Researcher: The target is a DUF465 domain-containing protein from Polyangiaceae. Its site is a mostly helical surface, and the binder is an antibody Fv.

Target sequence: MKQQVVSRALEAMAPQERLNLAEARHRECEARLRELGRRTYMTPAEQVEAADLKKKKLLAKDEITSLRRNLT

Starting design: VH: QVQLVQSGAEVKKPGASVKVSCKASGYPFTLLFIHWVRQAPGQGLEWMGWIKPEDGETNYTQMFQGRVTMTRDTSISTAYMEVSRLRSDDTAVYYCARGLGWLGPSAVLDVWGKGTTVTVSS VL: QSALTQPPSASGSPGQSVTISCTGTSSDIGGYDYVSWYQQHPGKAPKLMIYEVSRRQSGVPDRFSGSKSGNTASLTVSGLQAEDEADYYCSSRAGNPRVVFGGGTKLTVL

A model of the two together, with the target as the first chain:
């Protein structure tokens, strides 16, 4: 999904639902990273996945921070 | 409000096909996975598969032996599930459900359609 | 047919606690923290109650709680009420990014 299309669609959501979704996204990234970290060997594809997950986790955290600031 | 609205009940003969629709509203349709789950009369829930609406990627249970096809039309926020070569034991309620798995399927199906009854009888 | 084993029935009197078990393997419940519990009243669609092992869905009373140990997840319903009488299903993420369900437990409130 293109980032601009996702951003417009997210603006149509209720603010609390946006926050709940962002928090779930952050937890999903953490959970997948834990699964990968339990392996004694990661394939090259899994190594790329882990790097991508770390980026997505940071983006989700930034969104959570922004949304919490606006919901108080 | 998030809603999944399914198409109406179907009566089919063995050997036919059925295609059930699931229209999503209240959230960005391509953001989350759609799962299909069926329930035969008096039986438990049986996971059929998922579709990732963003790119159309699918994953199906083996029980259908290539009989199931899941598709979507992102322009109308609608997912579809088709079962071909219907048998009498395909009689069930077919549910669509929204999954919270962004990076892959999860067992978190937070919004469900009301179900579509498919009856297969000769 | 189901990959997860639940007792077919459970019962309790109003005000009591009941625990429903859900047993899988290291390839599902034991390997992932993605256990969910669904409540289904007759003629209705399933409703998500618990996700990610122990998180309550919005609007679910705190008398519903979830946990797991090893390959077994548990749903505990405390302070039983008449409306808790329903079928309960567990689910888990499994390998090859698939989802598996338990066979269901019919909870009767006596």
């Amino acid at each position: 999904m293109k980032q601009q299309v996702v951003s417009r669609a997210l603006e149509a959501m209720a603010p609390q639902e946006r926050l709940n979704l962002a928090e779930a996204r952050h937890r999903e990234c953490e959970a997948r990273l834990r699964e990968l970290g339990r392996r004694t060997y990661m394939t090259p594809a899994e190594q790329v996945e882990a790097a991508d997950l770390k980026k997505k986790k940071l983006l989700a955290k930034d969104e959570i921070t922004s949304l919490r600031r606006n919901l108080t | 409000q998030v809603q999944l609205v399914q198409s109406g009940a179907e009566v089919k003969k063995p050997g036919a096909s059925v295609k059930v629709s699931c229209k999503a509203s209240g959230y960005p349709f391509t953001l989350l996975f759609i799962h299909w789950v069926r329930q035969a009369p008096g039986q438990g829930l049986e996971w059929m598969g998922w579709i990732k609406p963003e790119d159309g990627e699918t994953n199906y249970t083996q029980m259908f032996q290539g009989r199931v096809t899941m598709t979507r039309d992102t322009s109308i926020s609608t997912a579809y599930m088709e079962v071909s070569r219907l048998r009498s034991d395909d009689t069930a309620v077919y549910y669509c459900a929204r999954g919270l798995g962004w990076l892959g399927p999860s067992a978190v199906l937070d919004v469900w359609g009301k179900g579509t009854t498919v009856t297969v009888s000769s | 047919q189901s990959a997860l084993t639940q007792p077919p029935s459970a019962s309790g009197s109003p005000g009591q606690s009941v625990t429903i078990s859900c047993t899988g393997t290291s390839s599902d419940i034991g390997g992932y923290d993605y256990v969910s519990w669904y409540q289904q009243h007759p003629g209705k669609a399933p409703k998500l109650m618990i996700y990610e092992v122990s998180r309550r869905q919005s609007g679910v009373p705190d008398r519903f709680s979830g946990s797991k140990s090893g390959n077994t997840a548990s749903l505990t319903v405390s302070g039983l009420q008449a409306e808790d009488e329903a079928d309960y299903y567990c689910s888990s993420r499994a390998g090859n990014p698939r989802v598996v369900f338990g066979g269901g437990t019919k909870l009767t409130v006596l």

Modeller: The structures and outcomes we discuss are computed predictions, plausible but untested by experiment. H: and L: mark the binder's heavy and light chains, and unprefixed residues belong to the target. Numbering is sequential along each chain.

Researcher: The first step is H:Val108Thr/L:Tyr32Phe. Is that a stronger or weaker binder than the starting design?

Modeller: Stronger, by prediction, so it becomes the current lead. In CDR-L1, L:Tyr32 rests against Glu35, whereas phenylalanine, lacking the hydroxyl, only grazes it. In CDR-H3, threonine adds polarity at H:108 with little change in shape, and neither residue holds a target contact. The contacts don't explain the gain, and neither substitution can take sole credit.

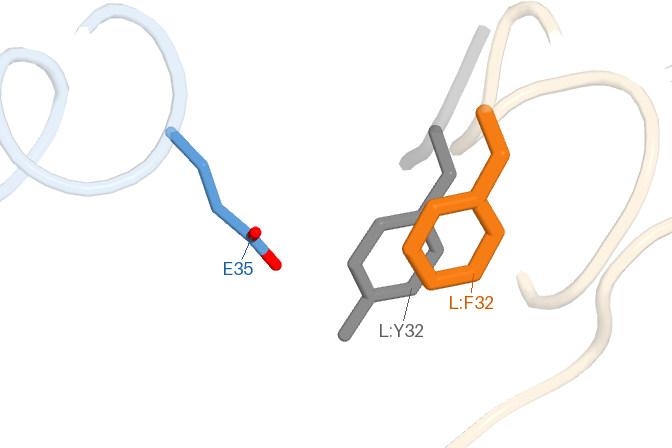
L:Tyr32Phe near Glu35, with the old side chain in gray, the new in orange and the target in blue. The close-ups each come from a single predicted structure, whose polar contacts are dashed; the text goes by what most predictions agree on, which may be fewer bonds.

Researcher: Suppose I claim H:Pro105Leu makes a better binder than the current lead. Do you agree?

Modeller: I agree, it is predicted to bind better, and it carries forward. The CDR-H3 proline has no lasting contact, while leucine lies against Glu28 and Arg32 and hydrogen-bonds to Glu28 through its backbone. Proline has no amide hydrogen to donate, so the gain may come from both backbone and side chain. L:Arg93 also gains a salt bridge to Glu35.

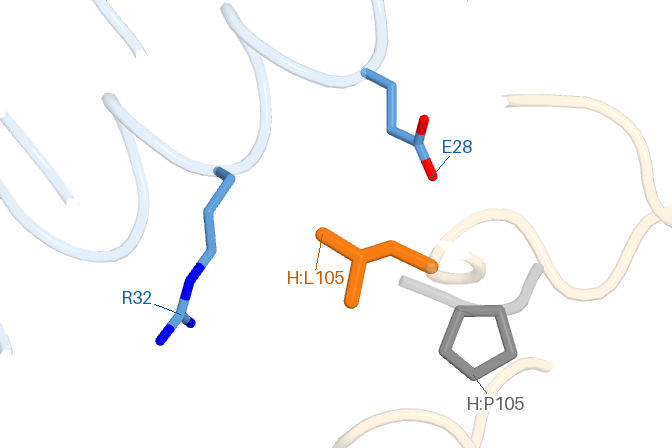
H:Pro105Leu beside Glu28 and Arg32, with the old binder laid onto the new pose.

Researcher: Compare H:Leu105Tyr with the current lead: which binds more tightly?

Modeller: Neither; they look equivalent in the predictions, and leucine stays. Tyrosine retains the backbone bond to Glu28 and the packing against Arg32, though it stops packing against Glu28. An aromatic ring apparently serves as well as leucine alongside the arginine.

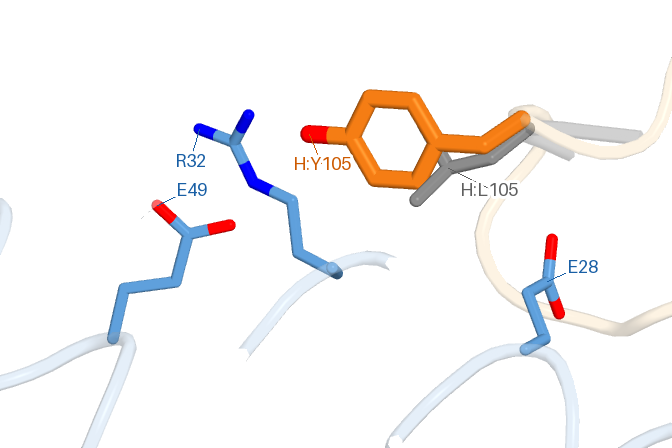
H:Leu105Tyr with Glu28, Arg32 and Glu49.

Researcher: Does H:Trp102Pro/L:Arg93Lys weaken binding?

Modeller: Yes, it is predicted to, so the lead stands. H:Trp102 in CDR-H3 leans on Arg25 and Lys56 while its backbone bonds to Glu28; proline keeps only the Arg25 contact. In CDR-L3, the shorter lysine merely brushes Glu35, where arginine forms a salt bridge. Either loss could be responsible.

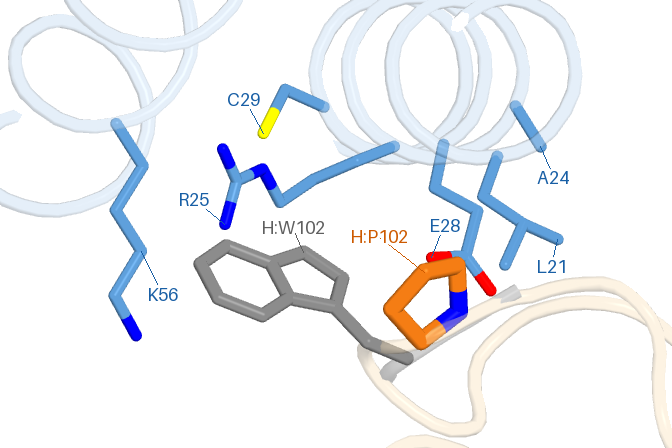
H:Trp102Pro among target residues including Arg25, Glu28 and Lys56.

Researcher: Does H:Leu31Ile/L:Asn96Val do anything to binding at all?

Modeller: Not really; it is modelled as neutral, and neither is kept. H:Leu31 in CDR-H1 skims Val6, Leu10, Leu21 and Arg25, and its isomer skims all but Arg25. In CDR-L3, valine just reaches Arg32, where asparagine has no settled contact. Exchanging such faint contacts probably matters little.

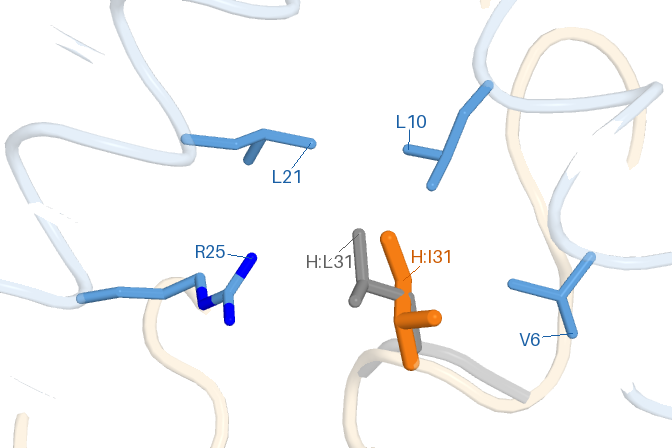
H:Leu31Ile with Val6, Leu10, Leu21 and Arg25.

Researcher: Is H:Leu105Ile/L:Arg55Gly stronger or weaker than the current lead?

Modeller: Weaker, in the predictions, and it is dropped. Isoleucine, which branches closer to the backbone, keeps the Glu28 interactions but loses Arg32. Glycine removes the CDR-L2 side chain lying against Arg27, giving up packing along with a like-charge pairing. L:Tyr34 gains contact with Ala31, apparently too little to compensate.

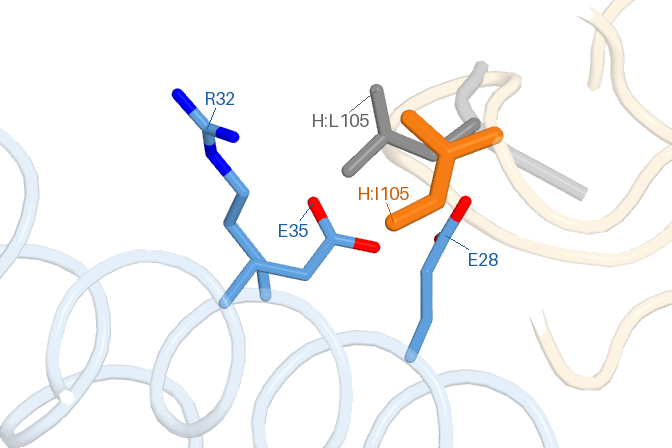
H:Leu105Ile with Glu28, Arg32 and Glu35.

Researcher: My claim is that L:Phe32Tyr/L:Val99Leu beats the current lead. Agree or disagree?

Modeller: Disagree; predicted binding is about equal, so the lead is unchanged. In this comparison both rings at L:32 sit against Glu35, and neither residue at L:99 in CDR-L3 engages the target. The hydroxyl seems unimportant here, although it isn't tested alone.

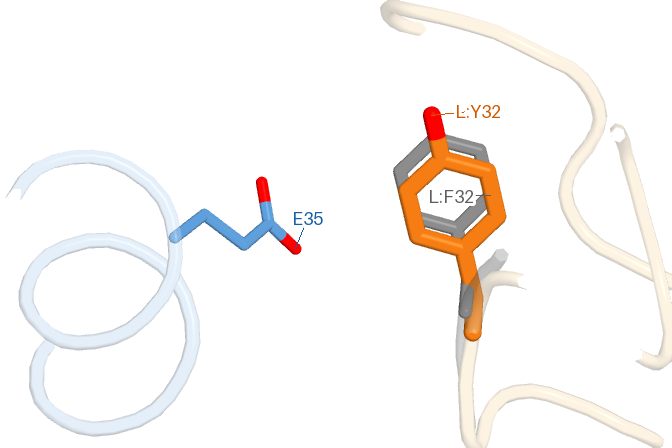
L:Phe32Tyr beside Glu35.

Researcher: Which binds more tightly, the L:Arg55Tyr variant or the current lead?

Modeller: The lead is predicted to, so arginine stays. Tyrosine still lies against Arg27 and removes the pairing of positive charges, while H:Leu31 gains packing with Arg25. Those contacts don't account for the decline. Arginines can stack despite their charge, especially near an acidic residue such as L:Glu52, so this pairing may be less costly than it looks.

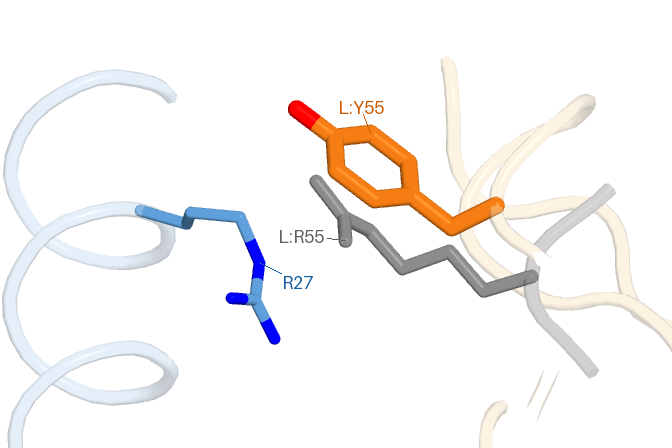
L:Arg55Tyr beside Arg27.

Researcher: Does H:Arg98Lys/H:Gly104Ile weaken binding?

Modeller: Yes, predicted binding falls sharply, and both CDR-H3 substitutions are discarded. Lysine loses the light touch H:Arg98 has on Leu21. Isoleucine retains glycine's backbone bond to Glu28 and adds bulk against Glu28, Ala31 and Arg32. Although L:Tyr34 gains a hydrogen bond to Glu35, H:Leu105 loses Arg32 and L:Arg93 loses its salt bridge. Crowding is plausible, but the lysine's share is unknown.

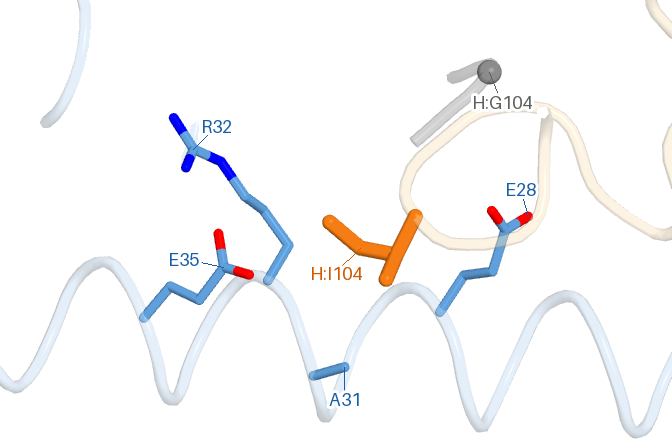
H:Gly104Ile with Glu28, Ala31, Arg32 and Glu35, the old binder overlaid on the new pose.

Researcher: Does H:Leu32Tyr/H:Glu54Lys have any effect on binding?

Modeller: Yes, it strengthens predicted binding, and both substitutions join the lead. In CDR-H1, tyrosine preserves leucine's contact with Leu21, reaches Met13 and hydrogen-bonds to Glu17. A ring tipped with a hydroxyl suits this mix of hydrophobic and acidic neighbours. H:Leu31 also settles against Leu21 and gains a backbone bond to Arg25. Neither residue at H:54 in CDR-H2 makes a steady contact, but the charge reversal could still contribute.

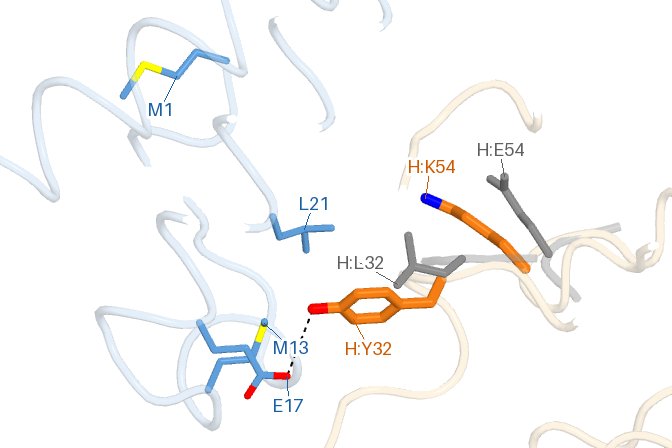
H:Leu32Tyr/H:Glu54Lys with target residues including Met13, Glu17 and Leu21.

Researcher: Is H:Leu103Phe a stronger or weaker binder than the current lead?

Modeller: Weaker, as modelled, so leucine remains. This CDR-H3 leucine fits against Glu28, Arg32 and Leu53. Phenylalanine keeps the backbone bond to Glu28 but trades Arg32 for Cys29 and Lys56. Elsewhere, H:Trp102 picks up Ala60 and L:Tyr34 picks up Ala31. Despite the added contacts, the rigid ring may fit this space less well.

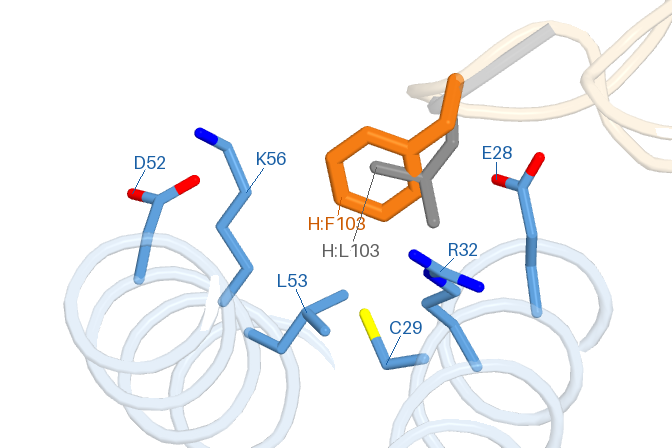
H:Leu103Phe among target residues including Cys29, Arg32, Leu53 and Lys56.

Researcher: Say I claim H:Leu103Phe/L:Tyr34Arg binds better than the current lead. Do you agree?

Modeller: I disagree; it is predicted to bind far worse and is set aside. L:Tyr34 in CDR-L1 only grazes Arg27, Glu28 and Ala31, whereas arginine presses against Glu28, forming a salt bridge and bonding to its backbone. Phenylalanine contacts Cys29, Leu53 and Lys56, but the backbone bonds to Glu28 from H:102 through H:105 all vanish. Since phenylalanine alone costs less, arginine probably deepens the loss by competing with that loop for Glu28.

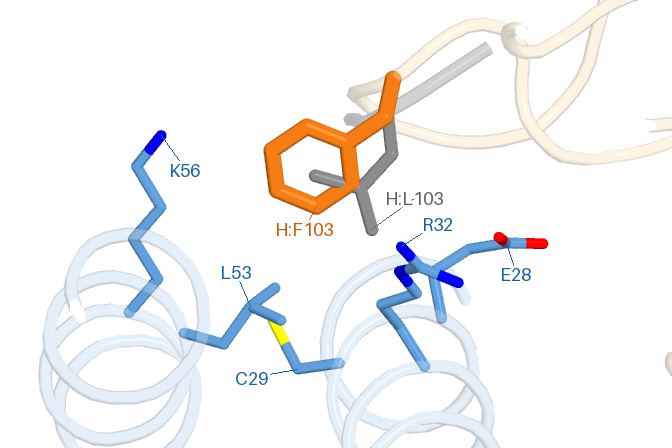
H:Leu103Phe with Glu28, Cys29, Arg32, Leu53 and Lys56.

Researcher: Compare H:Leu103Phe/H:Thr108Ile with the current lead: which is tighter?

Modeller: The lead, by a wide predicted margin, so it stays. Phenylalanine again exchanges Arg32 for Cys29 and Lys56. Isoleucine brushes Ala24 where threonine has no steady contact, and H:Leu100 gains packing there too. The drop exceeds that for phenylalanine alone, implicating isoleucine in this combination, though the contacts don't show why.

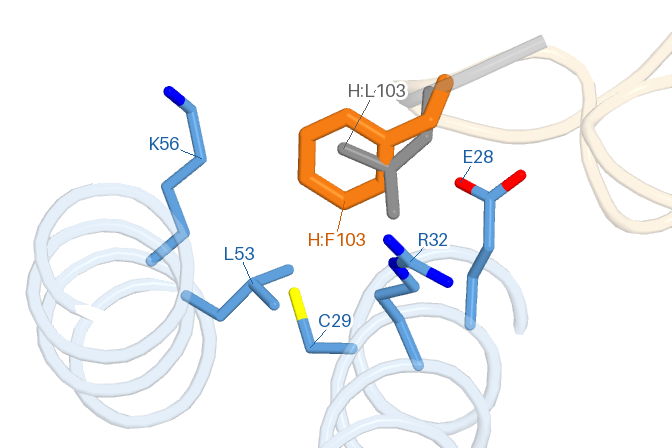
H:Leu103Phe and the surrounding Glu28, Cys29, Arg32, Leu53 and Lys56.

Researcher: Does H:Leu105Ala/L:Arg93Ile weaken binding?

Modeller: Yes, greatly, according to the predictions, and neither is retained. Alanine gives up leucine's packing against Glu28 and Arg32 and its backbone bond, and neighbouring H:Gly104 loses its own bond to Glu28. Isoleucine removes a positive charge near Arg32 but also the salt bridge to Glu35. Together they seem to loosen the hold on this stretch of helix.

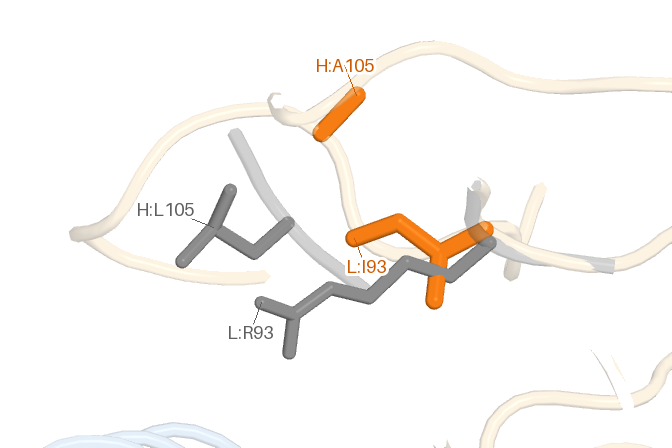
H:Leu105Ala/L:Arg93Ile, with the old binder superimposed on the new pose.

Researcher: Does H:Trp102Gln change binding at all?

Modeller: Yes, it severely weakens predicted binding, so tryptophan stays. Glutamine keeps the Arg25 contact and the backbone bond to Glu28 but loses Cys29 and Lys56, and H:Leu103 comes away from Arg32. Because the backbone bond survives, this single substitution suggests that the broad indole ring matters in its own right.

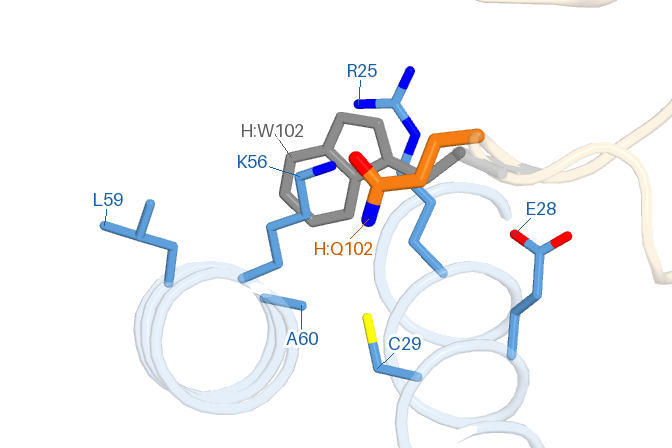
H:Trp102Gln among target residues including Arg25, Glu28, Cys29 and Lys56.

Researcher: Is L:Phe32Asn/L:Arg55Glu stronger or weaker than the current lead?

Modeller: Much weaker, by prediction, and it isn't adopted. The small, polar asparagine loses the ring's contact with Glu35. Glutamate might be expected to attract Arg27, yet it forms no stable contact where the longer arginine packs. H:Leu105 also loses Arg32. Lost packing seems to outweigh any benefit from charge, though I can't apportion it between the substitutions.

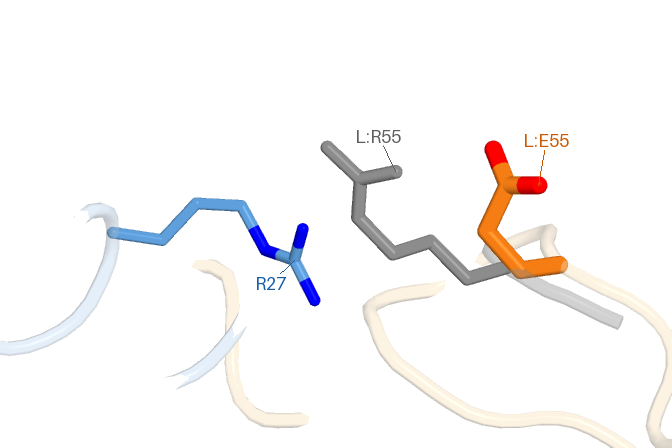
L:Arg55Glu with Arg27.

Researcher: I claim H:Trp102Arg/L:Phe32Arg improves on the current lead. Agree or disagree?

Modeller: Disagree; predicted binding is far worse, and the lead holds. The variant can't be placed reliably on the target, so its contacts are unknown. In the lead, H:Trp102 lies against Arg25, Cys29 and Lys56, and L:Phe32 against Glu35. Removing both rings and putting a positive charge near Arg25 and Lys56 could explain the result.

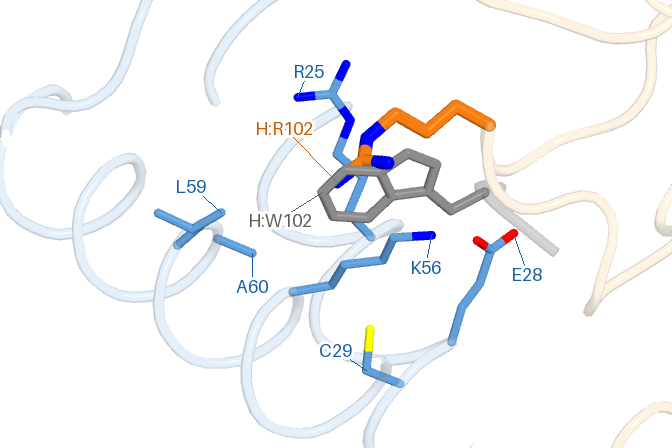
H:Trp102Arg with target residues including Arg25, Glu28, Cys29 and Lys56.

Researcher: Which design comes out best overall?

Modeller: The one carrying H:Leu32Tyr/H:Glu54Lys/H:Pro105Leu/H:Val108Thr/L:Tyr32Phe. It is predicted to bind far better than the starting design, with a confidently modelled interface.

Final design: VH: QVQLVQSGAEVKKPGASVKVSCKASGYPFTLYFIHWVRQAPGQGLEWMGWIKPKDGETNYTQMFQGRVTMTRDTSISTAYMEVSRLRSDDTAVYYCARGLGWLGLSATLDVWGKGTTVTVSS VL: QSALTQPPSASGSPGQSVTISCTGTSSDIGGFDYVSWYQQHPGKAPKLMIYEVSRRQSGVPDRFSGSKSGNTASLTVSGLQAEDEADYYCSSRAGNPRVVFGGGTKLTVL

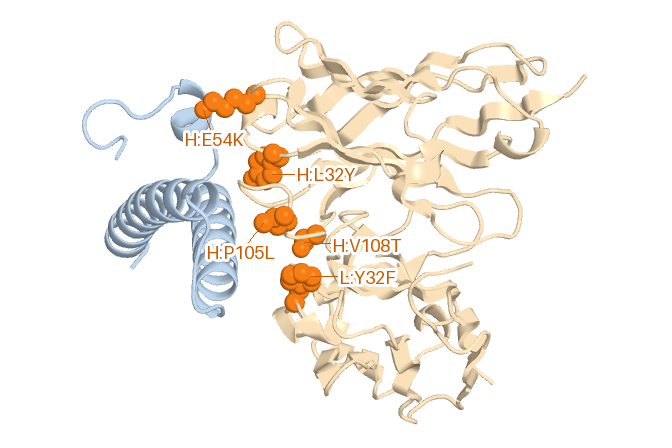
The whole final complex, with the target pale blue, the binder pale orange and side chains that differ from the start as orange spheres.

Researcher: So what does this target want from a binder?

Modeller: The predictions favor a CDR-H3 whose backbone, from H:102 through H:106, hydrogen-bonds to Glu28. Along that loop they favor tryptophan at H:102 against Arg25, Cys29 and Lys56, leucine over phenylalanine at H:103, and a side chain at H:105 that reaches Arg32, as leucine and tyrosine do. Glycine at H:104 and threonine at H:108 look worth keeping, on the evidence of paired substitutions.

In CDR-H1, the favored design sets H:Pro28, H:Leu31 and H:Tyr32 against the hydrophobic patch of Ala9, Leu10, Met13 and Leu21, while H:Tyr32 and H:Arg98 engage Glu17. The light chain meets Glu35 with an aromatic ring at L:32 and a salt bridge from L:Arg93, and meets Arg27 with a salt bridge from L:Glu52 and packing from L:Arg55.

The predictions argue against stripping away those rings, crowding the CDR-H3 loop or introducing a rival partner for Glu28. They also discourage choosing by charge alone: every variant that replaces L:Arg55 is predicted to bind worse, despite the positive charge beside it.